Designing a nanobody against an XRE-family transcriptional regulator

A glutamate on one helix of the target reaches toward the nanobody and accepts hydrogen bonds from the backbone of three consecutive residues. The target is a Microbacteriaceae transcriptional regulator with an XRE-family helix-turn-helix domain.

Target sequence: MSEKDRLMDDASQATASTRPERLWRHLVGEQLRGIRTERGETLRDVAARAAVSPQYLSEIERGHKEPSSEILAALGESLDTTLLDLTNGVADRLRSATASRGEFTLAA

Starting nanobody: QVQLQESGGGLVQAGDSLRLSCAASGRTDSISGMGWFRQAPGKEREFVAGISRKVGITHYADFVKGRFTISRDNVKNTVYLQMNSLKPEDTAVYYCAAQKRLRRLGREEYYVYWGQGTQVTVSS

Computed backbone of the complex, before any changes:
Amino acid sequence: MSEKDRLMDDASQATASTRPERLWRHLVGEQLRGIRTERGETLRDVAARAAVSPQYLSEIERGHKEPSSEILAALGESLDTTLLDLTNGVADRLRSATASRGEFTLAA
Amino acid sequence: QVQLQESGGGLVQAGDSLRLSCAASGRTDSISGMGWFRQAPGKEREFVAGISRKVGITHYADFVKGRFTISRDNVKNTVYLQMNSLKPEDTAVYYCAAQKRLRRLGREEYYVYWGQGTQVTVSS
């Protein structure tokens, strides 16, 4: 499966999220998937190092499950990043999404 | 196969700011993490700051202490190092470097492409 196909699928699904907690879960998942794919690693490789199943990691990446802070920390270690860096990356995604949408109606 | 060109170095006074640029050309789709390293005369080269190309993860050496900020412009394939509150001990040749795949940003051994360096001199 190519990285391009995965990115196209994520973009089409991200437009459906409307609630804040669903937005957070999806952005966290997108960030984790972005790091994993930029590293060229599979779900199996990352999940094994974090002591979770590949299926569970897939659910997290798609925003269908919200991991505990302990699981996020383990995933961070597996992806060679920190909770702080993950959180900053999610904030960057939120700022980018808000800039694209917010220039339109809510400022009026 | 990938060329990195630094610019923006020069002579400045302590307390001043300076922005370094690193433009990547060639097969830029084949690189991921990019970083800045520096080497003062008689010292070993050391990591300064790094950034991932796609997701924007950043990492800074401890001595940076919030004075430097790394950023990127994906349209120009350029990475920047904004250096504020410069000190004489920041005097060094600054090198841009790139990884083929995203790996630990602070590990010099993961960088395979290197620029020729740009001199930064901070006088008191």
């Amino acid at each position: 499966m190519s990285e391009k196909d995965r990115l196209m699928d994520d973009a089409s699904q991200a437009t459906a999220s409307t609630r804040p907690e669903r937005l957070w879960r999806h952005l966290v998942g997108e960030q984790l998937r972005g790091i994993r794919t930029e590293r060229g690693e599979t779900l199996r490789d990352v999940a094994a190092r974090a002591a979770v199943s590949p299926q569970y990691l897939s659910e997290i990446e798609r925003g269908h499950k919200e991991p505990s802070s302990e699981i996020l920390a383990a995933l961070g270690e597996s992806l060679d990043t920190t909770l702080l860096d993950l959180t900053n990356g999610v904030a960057d995604r939120l700022r980018s999404a808000t800039a694209s949408r917010g220039e339109f109606t809510l400022a009026a | 196969q990938v060329q990195l060109q630094e610019s923006g170095g020069g002579l400045v006074q302590a307390g001043d700011s300076l922005r370094l640029s690193c433009a990547a050309s060639g097969r830029t789709d084949s690189i991921s993490g990019m970083g800045w390293f520096r080497q003062a005369p008689g010292k070993e080269r050391e990591f300064v700051a790094g950034i991932s190309r796609k997701v924007g993860i950043t990492h800074y050496a401890d001595f940076v202490k919030g004075r430097f900020t790394i950023s990127r412009d994906n349209v120009k394939n350029t990475v920047y190092l904004q250096m504020n509150s410069l000190k004489p001990e920041d005097t060094a040749v600054y090198y841009c470097a790139a990884q083929k795949r995203l790996r630990r940003l602070g590990r010099e051994e993961y960088y395979v492409y290197w620029g020729q360096g740009t001199q930064v001199t901070v006088s008191s």

All structures and effects here are computed, not measured, with each effect judged by comparing scores of predicted interfaces. Numbering runs sequentially along each chain, without an antibody scheme.

The glutamate is target E38. It bonds to the backbone of binder R53, K54 and V55 in CDR2, and also to S32 in CDR1. CDR3 meets target E38, R39 and D80. Every swap is made in the binder, and each variant is compared with the reference, the best design so far, beginning with the starting nanobody.

The first variant is V55P/L102I. V55 rests against target G34 and I35, and L102, in CDR3, against target E38 and R39. Predicted affinity is far lower, and no reliable pose emerges. Proline lacks the amide hydrogen needed for the backbone bond to target E38, although either swap could be responsible.

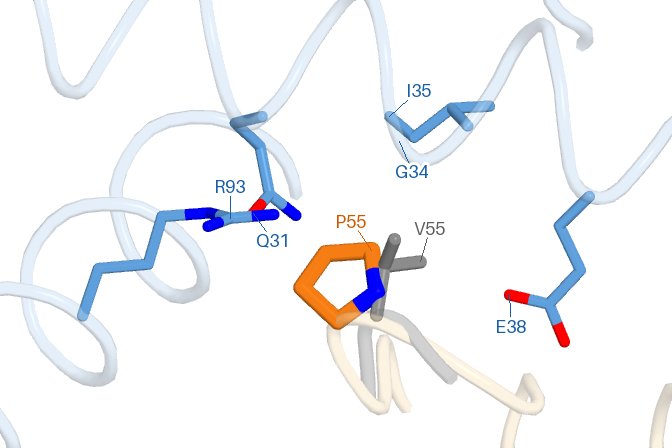
V55P overlaid on the reference pose near target G34, I35 and E38, with the old side chain gray, the new one orange and target residues blue. Throughout, dashed lines are the polar contacts of just the one model drawn; the text follows the consensus of the predictions, so the two can differ.

V55I/L102H alters the same contacts, enlarging the valine and replacing the leucine with a polar ring. The variant is inferior by the score. Its placement is uncertain, so a poor fit at either position is only a guess.

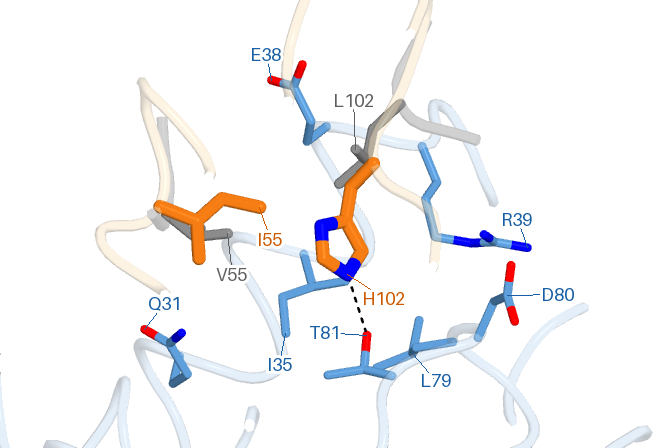
V55I/L102H near target I35, E38 and R39.

S32G removes the CDR1 side chain that touches and hydrogen bonds to target E38. Predicted affinity is higher, and this variant becomes the reference. G32 hardly reaches the glutamate, but binder H59 now meets target D85, binder R103 forms a salt bridge with target D80, and binder R101 approaches the like-charged target R39. Glycine may let the loops settle more favorably overall.

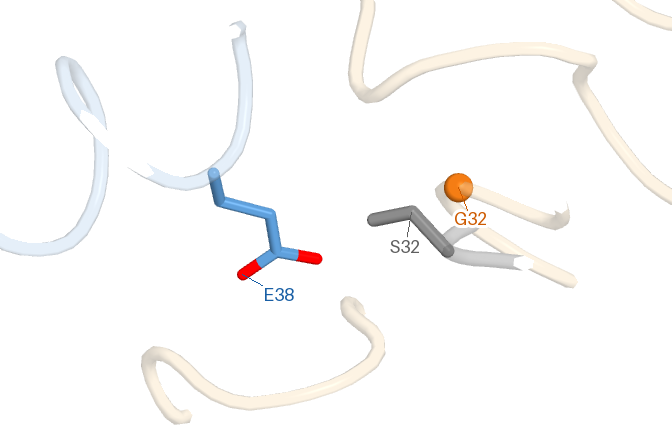
S32G beside target E38.

I57Q/T58H changes CDR2, where I57 lies against target I35 and D85 while T58 only grazes D85. The pair is superior by the score and is carried forward. Q57 hydrogen bonds to target T81 and still touches D85, while H58 contacts target N88 and bonds to D92. Longer polar side chains appear to suit this largely polar patch.

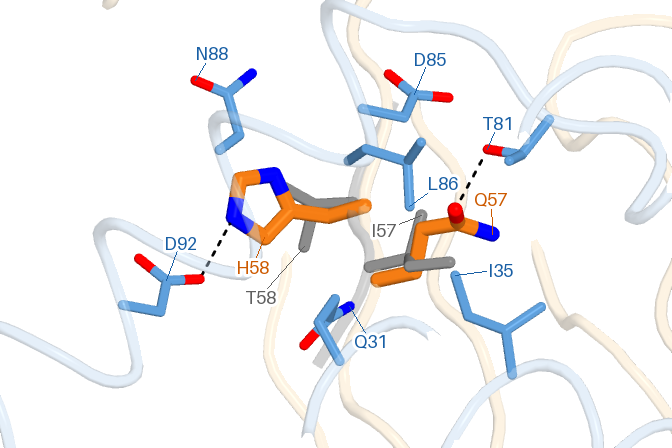
I57Q/T58H among target T81, D85, N88 and D92.

H58T restores threonine in place of the histidine that reaches target N88 and D92. Predicted affinity is lower. Both contacts disappear, and a new hydrogen bond from binder S52 to target E38 does not compensate. This single reversal isolates a contribution from H58, probably its reach.

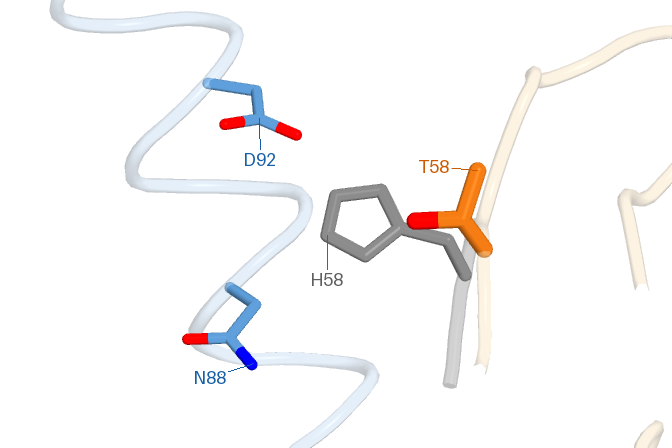
H58T near target N88 and D92.

K54E/H58Q reverses the charge of a lysine lying against target E38 and replaces the histidine bonded to target D92. By the score it is far inferior, and it has no dependable pose. Repulsion between the two glutamates is plausible, but losing histidine may also matter.

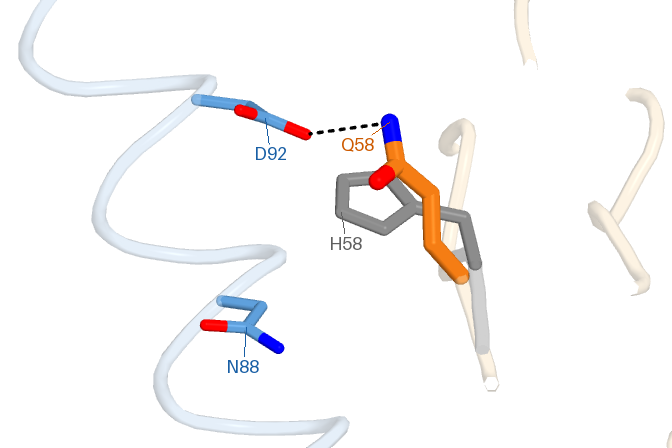
H58Q near target N88 and D92.

R104K/Y110R changes CDR3. R104 forms salt bridges with target E77 and D80 and lies along D80, T81 and T82, whereas Y110 only brushes D80. Predicted affinity is much lower. The complex is too uncertain to show whether lysine or the added arginine is at fault.

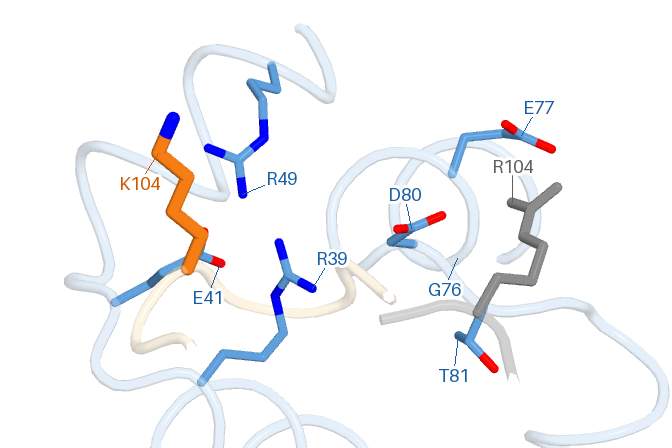
R104K overlaid on the reference pose near target E77, D80 and T81.

S52G/Q57D replaces a CDR2 serine at the fringe of target E38 and the glutamine touching target T81 and D85. The result is far inferior by the score, with no trustworthy placement. Aspartate would bring a negative charge near target D85, which may account for part of the loss.

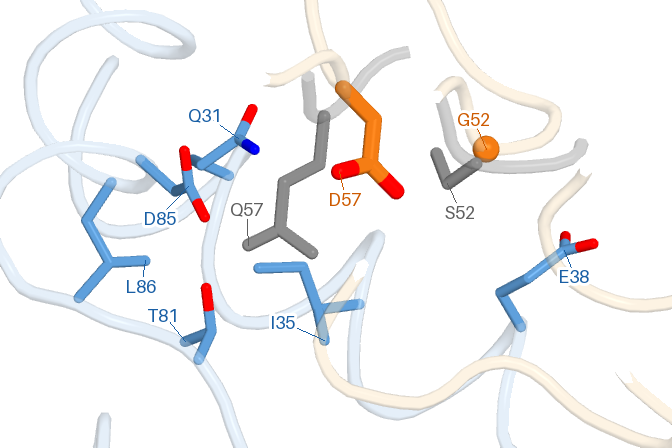
S52G/Q57D near target E38, T81 and D85.

S52Y/R103Y puts aromatic rings at that serine and at R103, which pairs with target D80 while sitting near target R39. Predicted affinity is far lower, and the new contacts cannot be assigned. Crowding near target E38 and loss of the arginine are both candidate causes.

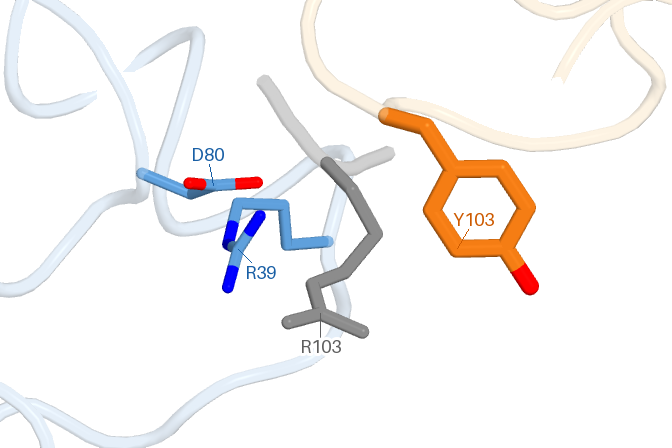
R103Y near target R39 and D80.

L102D replaces the leucine that rests on target E38 and R39 and bonds to R39 through its backbone. This swap alone is greatly inferior by the score. No credible pose remains, probably because aspartate gives up nonpolar packing and puts an acid beside target E38.

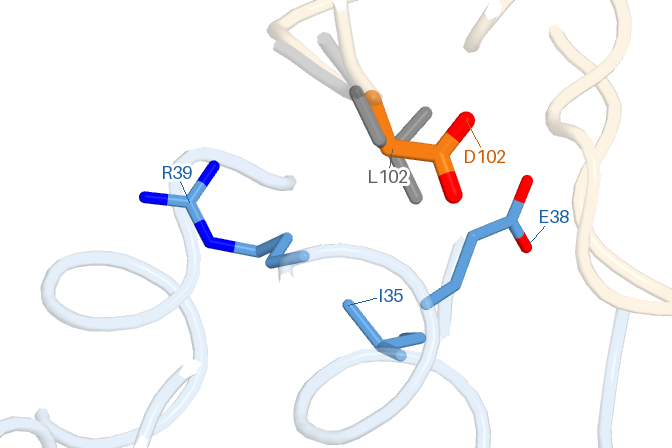
L102D overlaid on the reference pose near target I35, E38 and R39.

G32E/Q57G adds an acid where glycine scarcely meets target E38 and removes the side chain bonded to target T81. Predicted affinity is much lower, and the pose is unresolved. Charge repulsion and lost CDR2 contacts could each contribute.

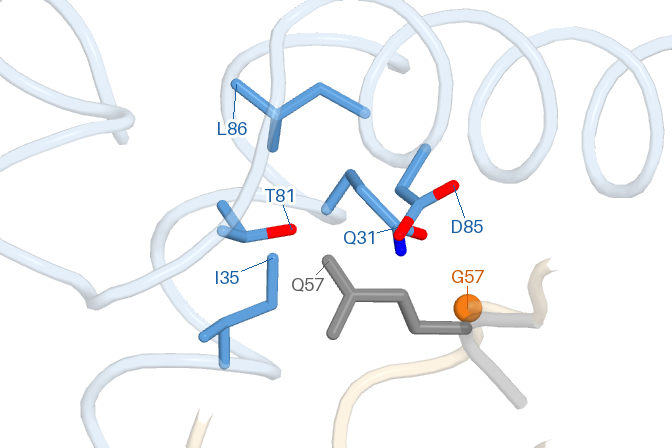
Q57G overlaid on the reference pose near target I35, T81 and D85.

S52R/L102A enlarges the serine near target E38 and trims the leucine covering target E38 and R39. The variant proves far inferior by the score and cannot be placed reliably. Arginine might complement the glutamate in charge, but it may be too bulky, or alanine too small.

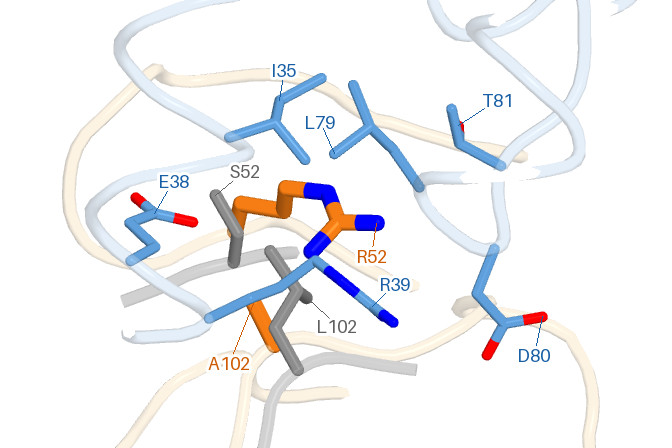
S52R/L102A near target I35, E38 and R39.

R101Q/R104H replaces two CDR3 arginines. R101 pairs with target E41 but lies near target R39, and R104 bridges to target E77 and D80. Predicted affinity is higher, and both swaps enter the reference. Q101 rests on target R39 and bonds to its backbone, while H104 keeps packing and a backbone bond with target D80. Binder Q57 shifts from target T81 to Q31 and I35, and binder S52 bonds to target E38, although R103 loses its salt bridge and L102 its backbone bond. Relief of repulsion near target R39 may outweigh these losses, but neither swap is isolated.

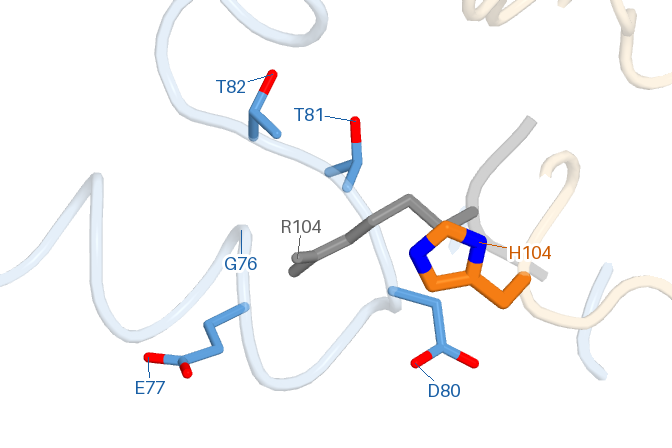
R104H near target E77, D80 and T81.

L102V shortens the leucine on target E38 and R39 by one carbon. Predicted affinity is far lower, with no convincing pose. Since valine is also nonpolar, length or shape seems to matter here.

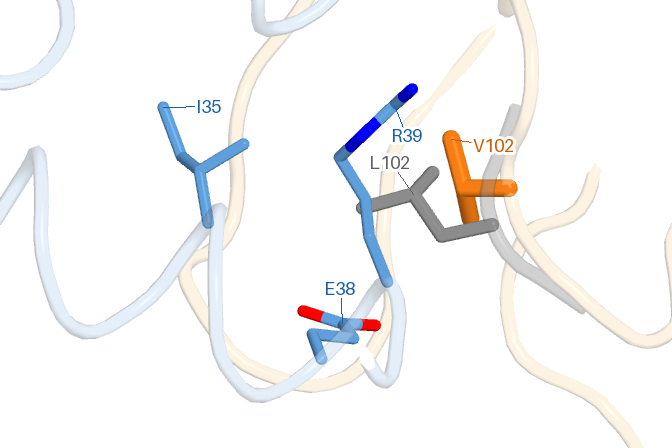
L102V overlaid on the reference pose near target I35, E38 and R39.

Q57I/H104R restores two starting residues. Q57 bonds to target Q31 and the backbone of D85, and H104 touches target D80. The variant is inferior by the score. I57 packs against target I35 and D85 without hydrogen bonds, and binder S52 loses its bond to target E38, while binder R103 and R104 regain their salt bridges. Those bridges apparently do not repay what is lost.

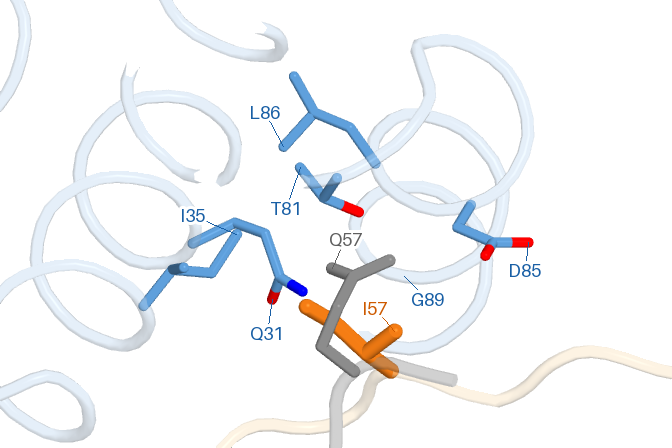
Q57I near target Q31, I35 and D85.

H58F/L102A replaces the histidine bonded to target D92 and the leucine against target E38 and R39. Predicted affinity is much lower, and the binding geometry is uncertain. Phenylalanine cannot make histidine's hydrogen bond, though shortening the leucine might be enough to explain the result.

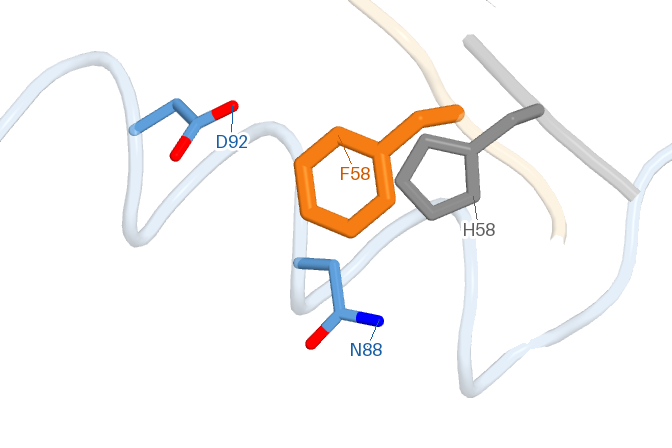
H58F near target N88 and D92.

R103Q neutralizes an arginine that bonds to the backbone of target R39 despite their like charges. By the score, it is inferior. Q103 makes only glancing contact with target R39 and D80, although binder H58 regains target N88. Arginine's reach and hydrogen bond seem to be worth the repulsion.

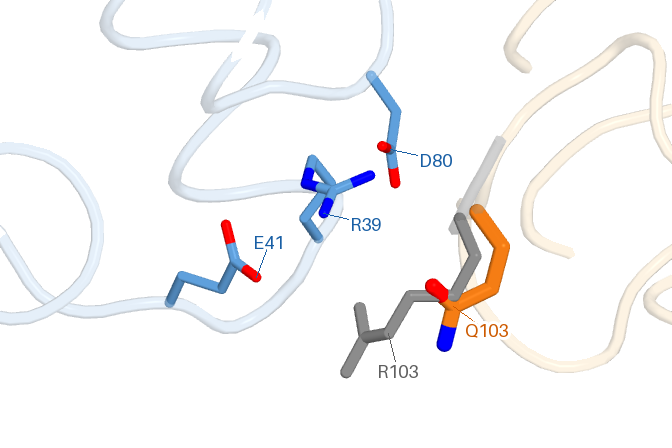
R103Q near target R39, E41 and D80.

V55L/L102V lengthens the valine on target G34 and I35 and shortens the leucine on target E38 and R39. Predicted affinity is far lower, without a reliable pose. L102V alone has a similar effect, so little can be inferred about V55L.

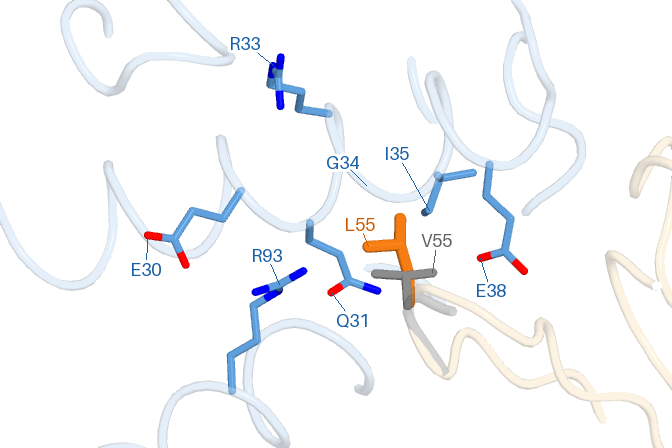
V55L overlaid on the reference pose near target G34, I35 and E38.

L102I keeps the size of the side chain against target E38 and R39 but moves its branch nearer the backbone. The variant is far inferior by the score, and its pose is undetermined. Leucine's particular shape appears to matter, and this swap could by itself explain the V55P/L102I result.

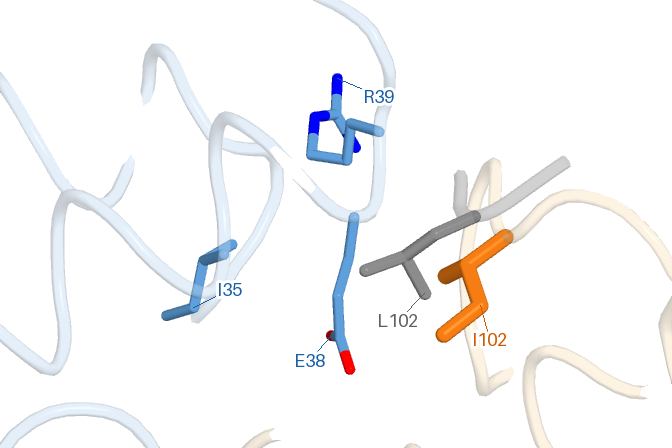
L102I near target I35, E38 and R39.

The best design is S32G/I57Q/T58H/R101Q/R104H. Its predicted affinity is far higher than that of the start, and its interface is modelled with moderate confidence.

Final nanobody: QVQLQESGGGLVQAGDSLRLSCAASGRTDSIGGMGWFRQAPGKEREFVAGISRKVGQHHYADFVKGRFTISRDNVKNTVYLQMNSLKPEDTAVYYCAAQKQLRHLGREEYYVYWGQGTQVTVSS

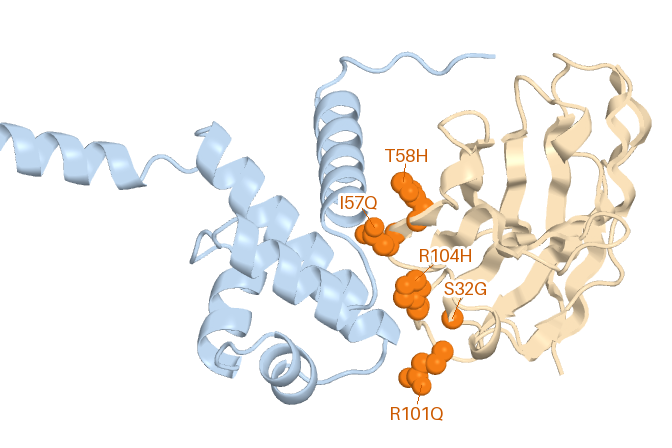
The final complex, with the target pale blue, the binder pale orange and side chains that differ from the start shown as orange spheres.

The predictions favor a binder that holds target E38 with the backbone of residues 53 to 55 and lays L102 across target E38 and R39. Leucine is the clearest preference, since even valine and isoleucine give far lower predicted affinity. Single swaps also support glycine at binder position 32, histidine at 58 to reach target D92, and arginine at 103 to reach the backbone of target R39. Glutamine at 57 and 101 and histidine at 104 are favored as members of paired swaps, while S52, K54 and V55 are reasonable to keep but are never tested alone.

The predictions argue against new acids near target E38 or D85 and, less certainly, against bulk at binder position 52. Although the site is acidic, they favor well-placed hydrogen bonds and a closely fitting leucine over simply adding salt bridges.